Mutating a minibinder against rat CEACAM3

The target was the Ig-like V-type domain of the rat cell adhesion molecule CEACAM3.

Target sequence: QLSIESVPTSISKGESALLLAHNLPENLRAIFWYKGAIVFKDLEVARYVIGTNSSVPGPAHSGRETMYSNGSLLLQNVTRNDAGFYTLKTLSTDLKTEIAYVQLQVDT

Starting minibinder sequence: HLEPKEEIREGFIAYDLLMKLLVFAQEGDVDGARKLISKMTRLQRRIARSFAEEDYRRAPKPAVLLVIRVLKEFQ

A model of the two together, with the target as the first chain:
């Protein structure tokens, strides 16, 4: 089912991490990324709207994130504050949602 | 009138609905937005509007303004 892989699994400060989405649902309408394990407005990093083929940054966007249409999130110049959970939420055309989590580990 | 824990629960529900409304607005699907709003409770509409107005104040975007305007129609 919907899952996320961090590449690499653990990352050094200053490098880039890719949060790869796997098994995206069919008939997607939008994809959302959140910083943390809670899905709420202040934690939204970005959303990708399929119908407009565009991404929109959210309140938690640091300027170092790039969201791709395949649901993946690239985070550049990682810092210790970036460590922790990230949440991916999908919205299908029938308004069903799916959620997956990943933990980003940052080397000391 | 609302208890704090009930207000928190309604906030998460209203945010989930607002998220969907913003996607409709970004797509230009005003009828979809209106249909979803028509199914929301008065409390959910009020909370979602409050969230959208805060969002607009922080970062004015056409889709957010559209959602605010449609929510006002359902007062």
């Amino acid at each position: 089912q919907l899952s996320i892989e961090s590449v690499p699994t653990s990352i050094s400060k200053g490098e880039s991490a890719l949060l790869l989405a796997h098994n995206l649902p069919e008939n997607l309408r939008a994809i959302f990324w959140y910083k943390g394990a809670i899905v709420f407005k202040d934690l939204e990093v970005a959303r990708y709207v399929i119908g407009t083929n565009s991404s929109v940054p959210g309140p938690a966007h640091s300027g170092r994130e790039t969201m791709y249409s395949n649901g993946s999130l690239l985070l550049q110049n990682v810092t210790r504050n970036d460590a922790g959970f990230y949440t991916l939420k999908t919205l299908s055309t029938d308004l069903k949602t799916e959620i997956a989590y990943v933990q980003l580990q940052v080397d000391t | 009138h609302l208890e704090p824990k009930e207000e928190i629960r309604e906030g998460f529900i209203a945010y989930d609905l607002l998220m969907k409304l913003l996607v409709f607005a970004q797509e230009g699907d005003v009828d979809g937005a209106r249909k979803l709003i028509s199914k929301m409770t008065r409390l959910q509409r009020r909370i979602a509007r409050s969230f959208a107005e805060e969002d607009y104040r922080r970062a004015p975007k056409p889709a957010v303004l559209l959602v605010i305007r449609v929510l006002k129609e359902f007062q």

All structures and binding outcomes here were predicted by computer, and none was measured.

The first trial made Tyr15→Leu in the binder's first helix, where the tyrosine hydrogen-bonded to target Tyr34 and lay against Val39, Phe40 and Lys41. The predicted grip loosened greatly, leaving the starting design as the running best. The variant had no reliable bound pose, probably because leucine supplied neither the ring nor its hydroxyl.

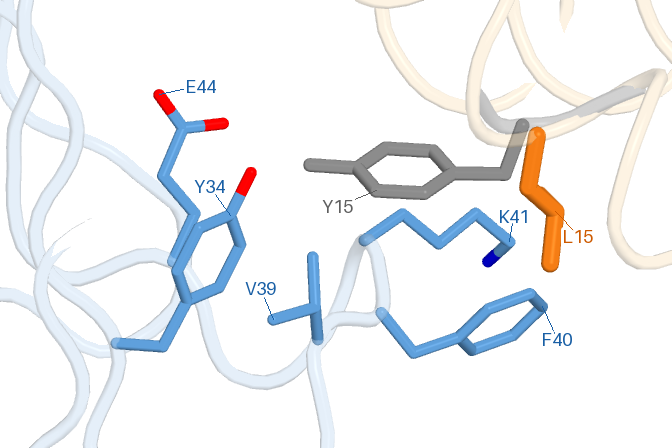
Tyr15→Leu overlaid on the earlier pose, with the old side chain gray, the new one orange, and target Tyr34, Val39, Phe40 and Lys41 blue. Here and below, any dashes link polar atoms that lie close in one sampled model; the text follows the consensus of the predictions, so the two can differ.

Lys61→Arg changed a binder loop residue that only grazed target Val56 and Pro57. The mutation helped predicted binding and was carried forward. Arginine settled against Val56, perhaps because its longer reach and flat end suited that nonpolar side chain.

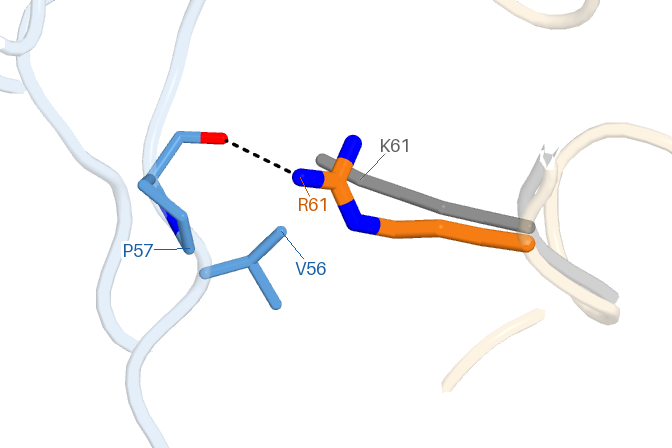
Lys61→Arg beside target Val56 and Pro57.

Ala25→Gly altered a first-helix residue with no steady target contact. The modelled complex showed greatly improved binding, and this variant became the running best. Glycine made no steady contact either, but binder Gln26 gained a hydrogen bond to target Ser54, and binder Glu27 met target Val49. Removing the methyl group may have let these neighbors sit more favorably.

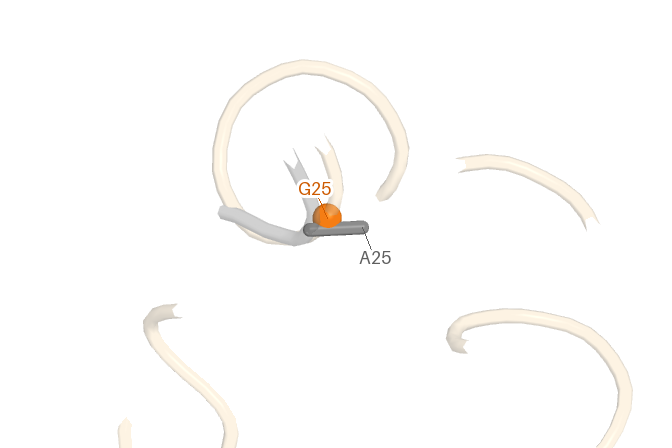
Ala25→Gly, with no target residue near enough to draw.

Tyr15→Lys put a flexible, positive chain in place of the ring beside target Tyr34 and Phe40. This binder was predicted to underperform the running best by far. It could not be placed with confidence, plausibly because the tyrosine's fit was lost and the new charge would approach target Lys41.

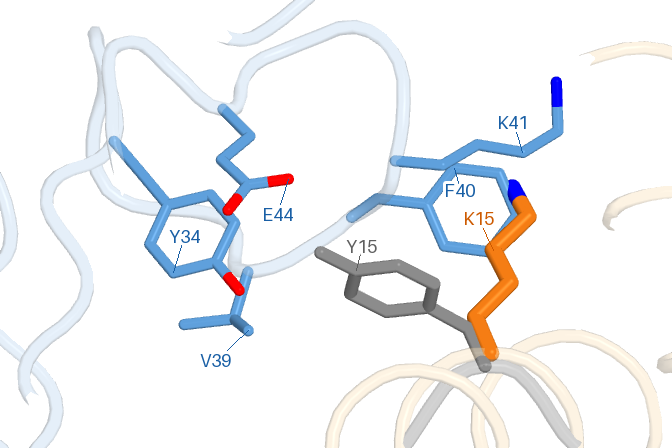
Tyr15→Lys overlaid on the earlier pose, near target Tyr34, Phe40 and Lys41.

Arg58→Ala shortened a third-helix side chain that rested on target Pro59. The computed grip loosened, so arginine stayed. Alanine made no lasting contact, a loss that apparently outweighed any relief from binder Glu54 no longer lying near the like-charged target Asp42.

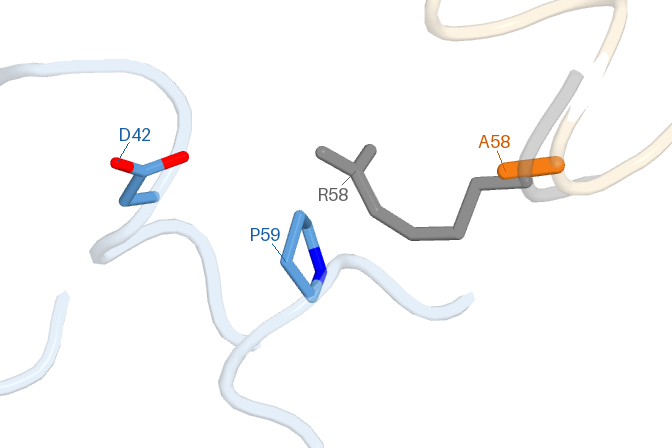
Arg58→Ala with target Asp42 and Pro59.

Met19→Gln replaced a first-helix residue touching target Phe32 and Lys89. The mutation severely hindered predicted binding and was dropped. No dependable pose emerged. Glutamine is about as long as methionine, so it may have pushed a polar amide into space that suited a greasy tip.

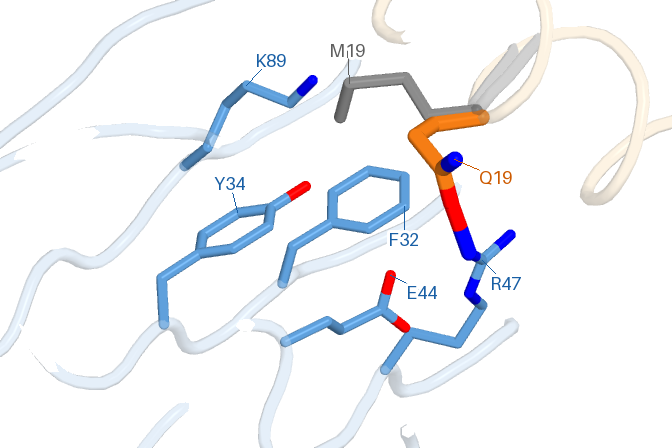
Met19→Gln among target Phe32, Tyr34 and Lys89.

Phe24→Trp enlarged a first-helix ring that lay against target Arg29 and Leu95. The modelled complex showed badly impaired binding, and phenylalanine was retained. The variant's placement was uncertain, but the double ring may have been too bulky for this spot.

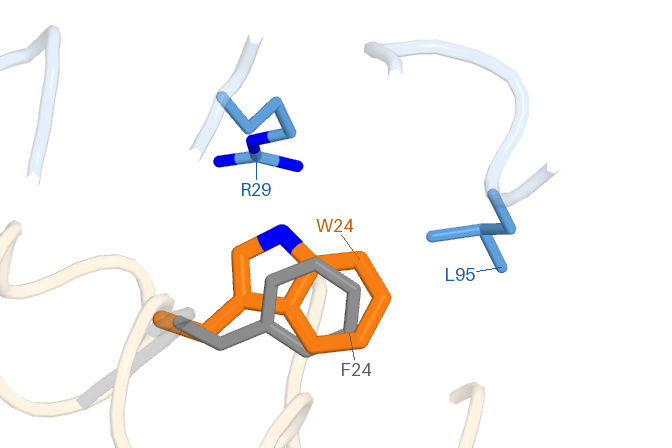
Phe24→Trp beside target Arg29 and Leu95.

Met19→Arg introduced a positive charge where methionine met target Phe32 and Lys89. In the prediction, this binder fell far short of the running best. It found no convincing pose, likely because a long cation would both crowd the site and repel Lys89.

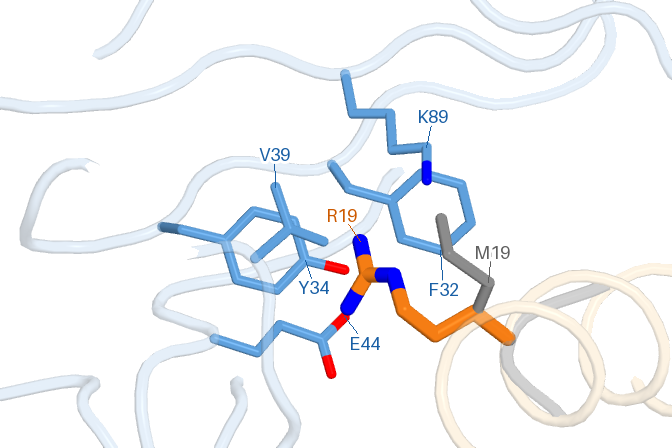
Met19→Arg overlaid on the earlier pose, near target Phe32, Tyr34 and Lys89.

Phe51→Val removed a third-helix ring that leaned on target Phe40 and Lys41. The predicted grip slackened sharply, and the mutation was set aside. No trustworthy complex was obtained. Valine was probably too short to cover both the Phe40 ring and the hydrocarbon stem of Lys41.

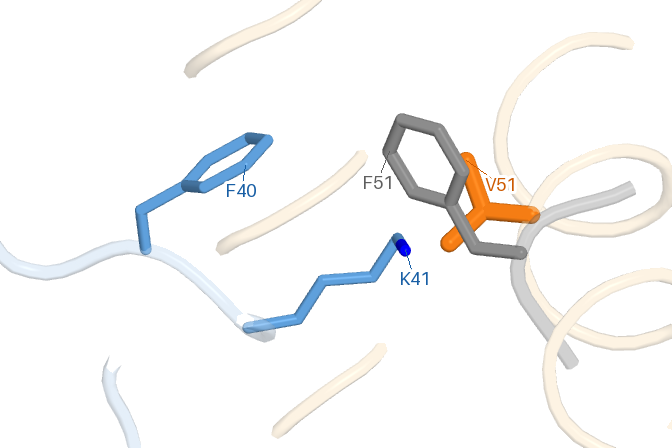
Phe51→Val beside target Phe40 and Lys41.

Leu22→Arg changed a first-helix residue lying along target Arg47. It strongly hindered computed binding, so leucine remained. The binder had no settled position, consistent with repulsion between two arginines where leucine had offered a neutral surface.

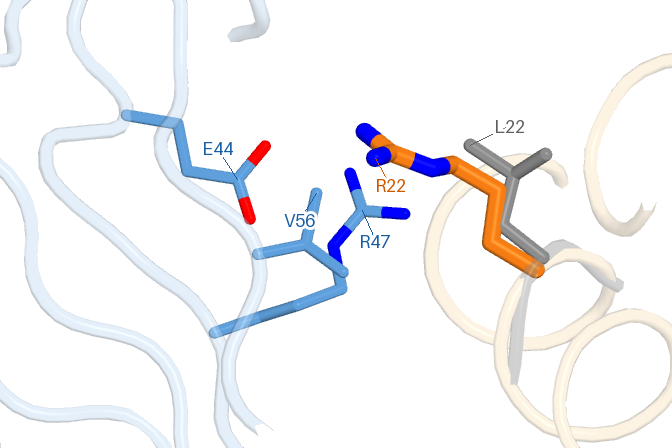
Leu22→Arg overlaid on the earlier pose, near target Glu44, Arg47 and Val56.

Phe51→Leu exchanged the ring touching target Phe40 and Lys41 for a branched chain longer than valine. The complex showed much poorer predicted binding, and phenylalanine stayed. Leucine still reached Lys41 but lost Phe40, suggesting that contact between the aromatic rings mattered beyond simple greasiness.

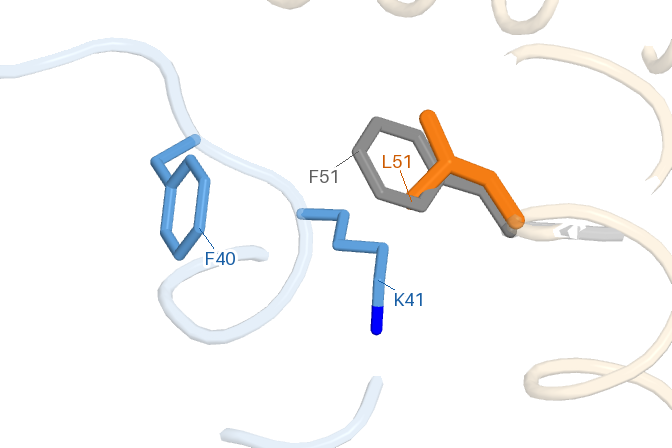
Phe51→Leu beside target Phe40 and Lys41.

Val23→Gln altered a first-helix residue nestled among target Arg29, Ala30, Phe32, Val49 and Leu91. This binder was predicted to trail the running best by a wide margin. Its pose was unreliable, presumably because a longer, polar side chain fitted poorly in this largely hydrophobic hollow.

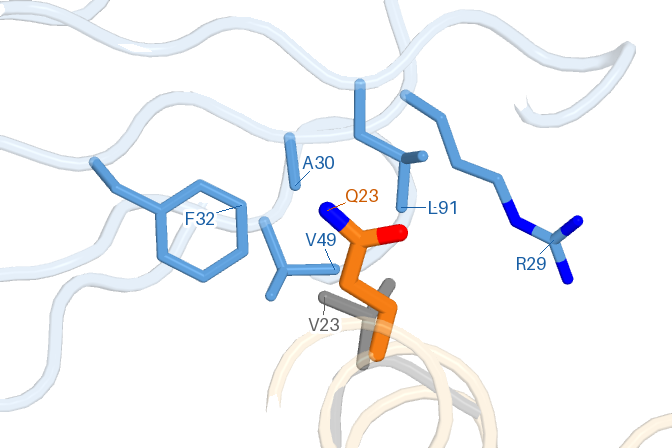
Val23→Gln overlaid on the earlier pose, among target Ala30, Phe32, Val49 and Leu91.

Met19→Ser placed a small hydroxyl side chain where methionine contacted target Phe32 and Lys89. The modelled grip tightened, making this the running best. Serine kept the Phe32 contact and hydrogen-bonded to Lys89, although binder Val23 lost touch with target Arg29. Unlike glutamine, serine seemed short enough to hold its polar group beside a partner without crowding.

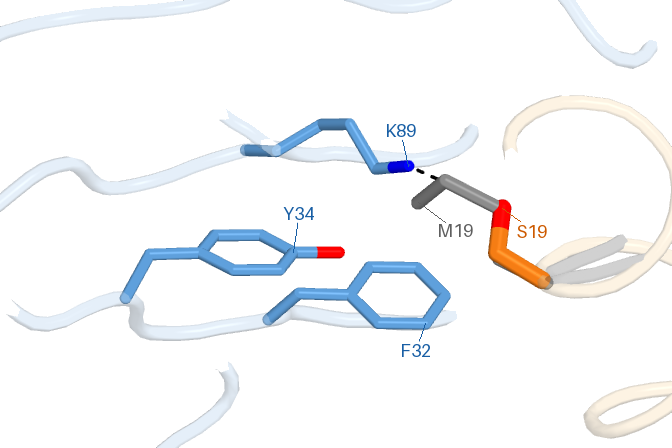
Met19→Ser with target Phe32, Tyr34 and Lys89.

Gln26→His changed a first-helix residue that touched target Val49 and hydrogen-bonded to the backbone and side chain of Ser54. The mutation was predicted to be roughly binding-neutral and was not kept. Histidine still touched Val49 and bonded to target Thr52 and Ser54, but the backbone bond disappeared, as did binder Val23's contact with Val49. Gains and losses may have cancelled.

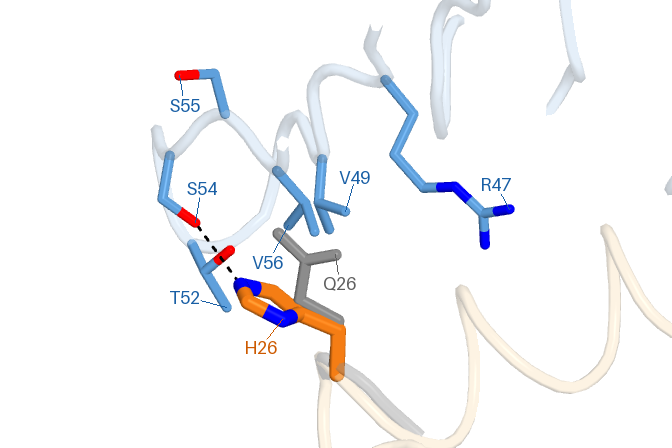
Gln26→His near target Val49, Thr52 and Ser54.

Tyr15→Phe removed only the hydroxyl from the residue hydrogen-bonded to target Tyr34. The computed complex showed greatly impaired binding, so tyrosine was retained. The ring still met target Tyr34, Val39, Phe40 and Lys41, which pointed to the missing hydrogen bond as the likely cause.

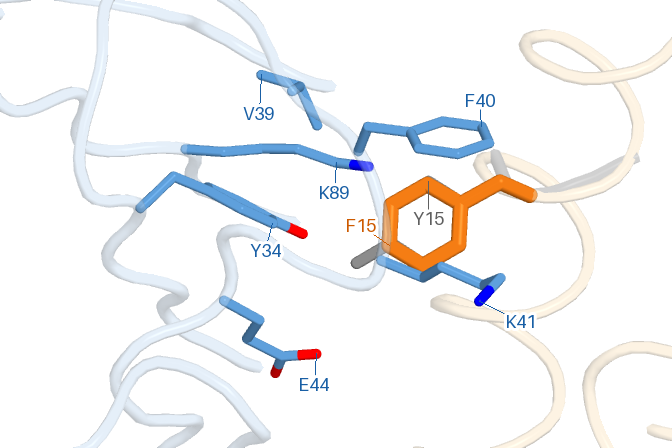
Tyr15→Phe among target Tyr34, Val39, Phe40 and Lys41.

Arg58→Phe put a ring where arginine now touched target Gly58 and Pro59. This binder underperformed the running best in the prediction. Both contacts survived, binder Tyr15 bonded to target Glu44, binder Pro60 met target Val56, and binder Glu54 left target Asp42. Meanwhile, binder Gln26 traded its bonds to target Ser54 for one to Arg47. That trade may have been costly, though the contacts gave no clear explanation.

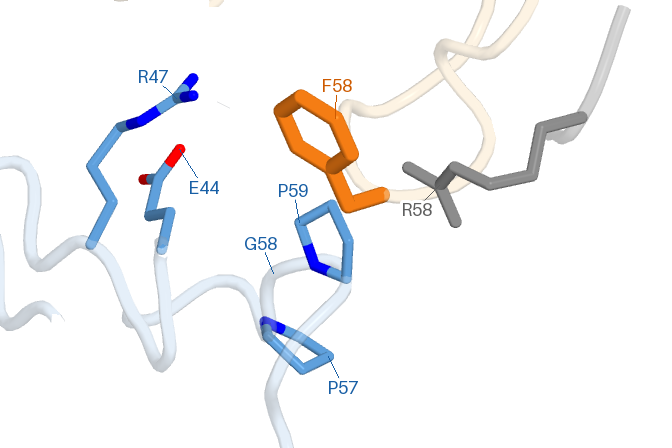
Arg58→Phe near target Gly58 and Pro59, with the old binder overlaid on the new pose.

Ser19→Lys replaced the residue that touched target Phe32 and hydrogen-bonded to Lys89. The predicted grip weakened drastically, and serine stayed. No credible pose was found. As with arginine, a long positive chain probably conflicted with Lys89.

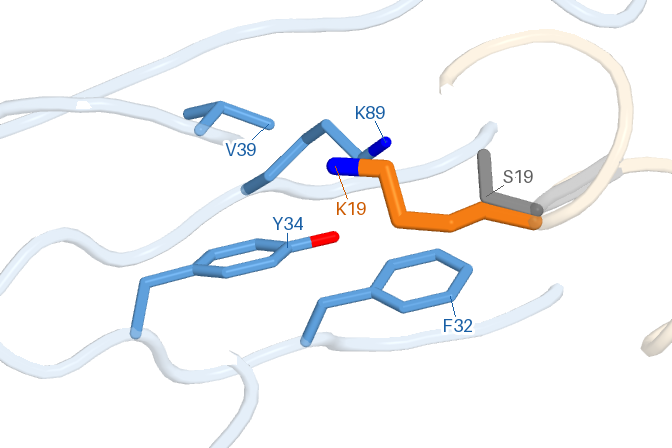
Ser19→Lys overlaid on the earlier pose, near target Phe32, Tyr34 and Lys89.

Val23→Met lengthened the nonpolar side chain surrounded by target Ala30, Phe32, Val49 and Leu91. It greatly hindered modelled binding and was discarded. The binder could not be positioned reliably. Together with the glutamine result, this suggested a hollow too tight for long side chains, whatever their polarity.

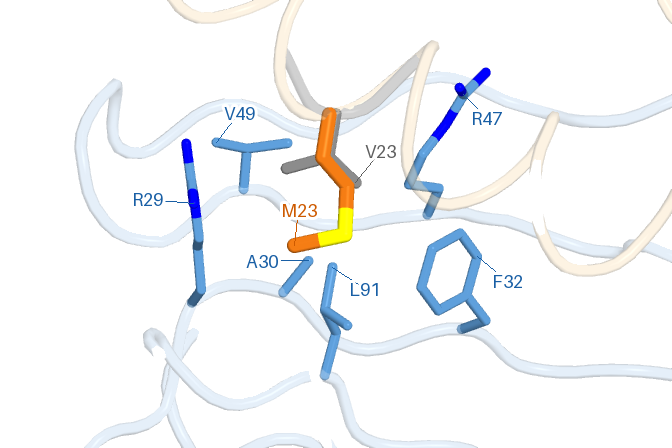
Val23→Met overlaid on the earlier pose, among target Ala30, Phe32, Val49 and Leu91.

Ser19→Asp brought a negative charge to where serine met target Phe32 and Lys89. The complex showed impaired predicted binding, so serine remained. Aspartate kept Phe32, formed salt bridges with target Arg47 and Lys89, and hydrogen-bonded to Tyr34. Binder Tyr15 and Gln26 also gained bonds to target Glu44 and Thr52, respectively. However, aspartate sat near the negative Glu44, and that repulsion, plus the cost of stripping water from a charge, may have outweighed the gains.

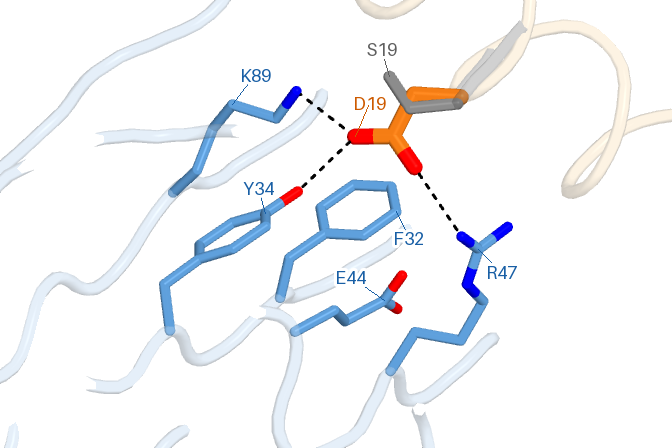
Ser19→Asp among target Phe32, Tyr34, Glu44, Arg47 and Lys89.

The best design overall combined Lys61→Arg, Ala25→Gly and Met19→Ser. Its predicted binding was far better than that of the starting design, and its interface was modelled with confidence.

Final sequence: HLEPKEEIREGFIAYDLLSKLLVFGQEGDVDGARKLISKMTRLQRRIARSFAEEDYRRAPRPAVLLVIRVLKEFQ

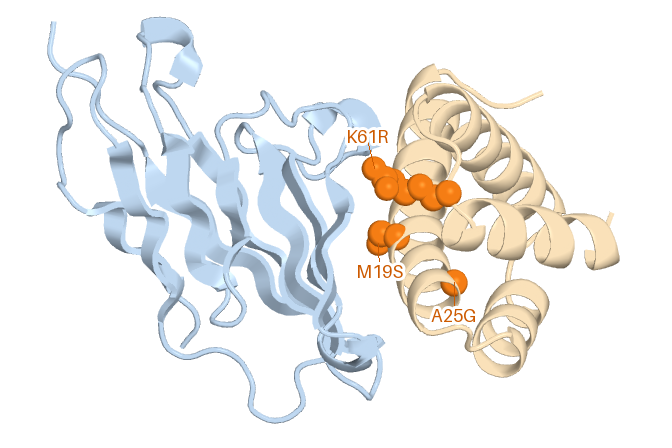
The final complex, with the target pale blue, the binder pale orange, and side chains that differ from the start as orange spheres.

The predictions favored an interface carried mainly by the binder's first helix. Position 15 needed tyrosine, with its hydroxyl bonded to target Tyr34. Position 19 did best with a small, neutral serine beside target Lys89, position 22 with leucine against target Arg47, and position 23 with a compact valine in the hydrophobic hollow. Phenylalanine suited position 24 against target Arg29 and Leu95. Glycine was preferred at 25 despite making no steady contact, and either glutamine or histidine served at 26 to bond with target Ser54. Beyond that helix, the predictions favored binder Phe51 against target Phe40, and arginines at 58 and 61 against target Pro59 and Val56.

The changes to avoid, by the same predictions, were positive charge at binder positions 15, 19 and 22, glutamine or aspartate at 19, extra bulk at 23 and 24, and loss of the hydroxyl at 15 or the ring at 51. Added hydrogen bonds and salt bridges did not by themselves ensure better predicted binding.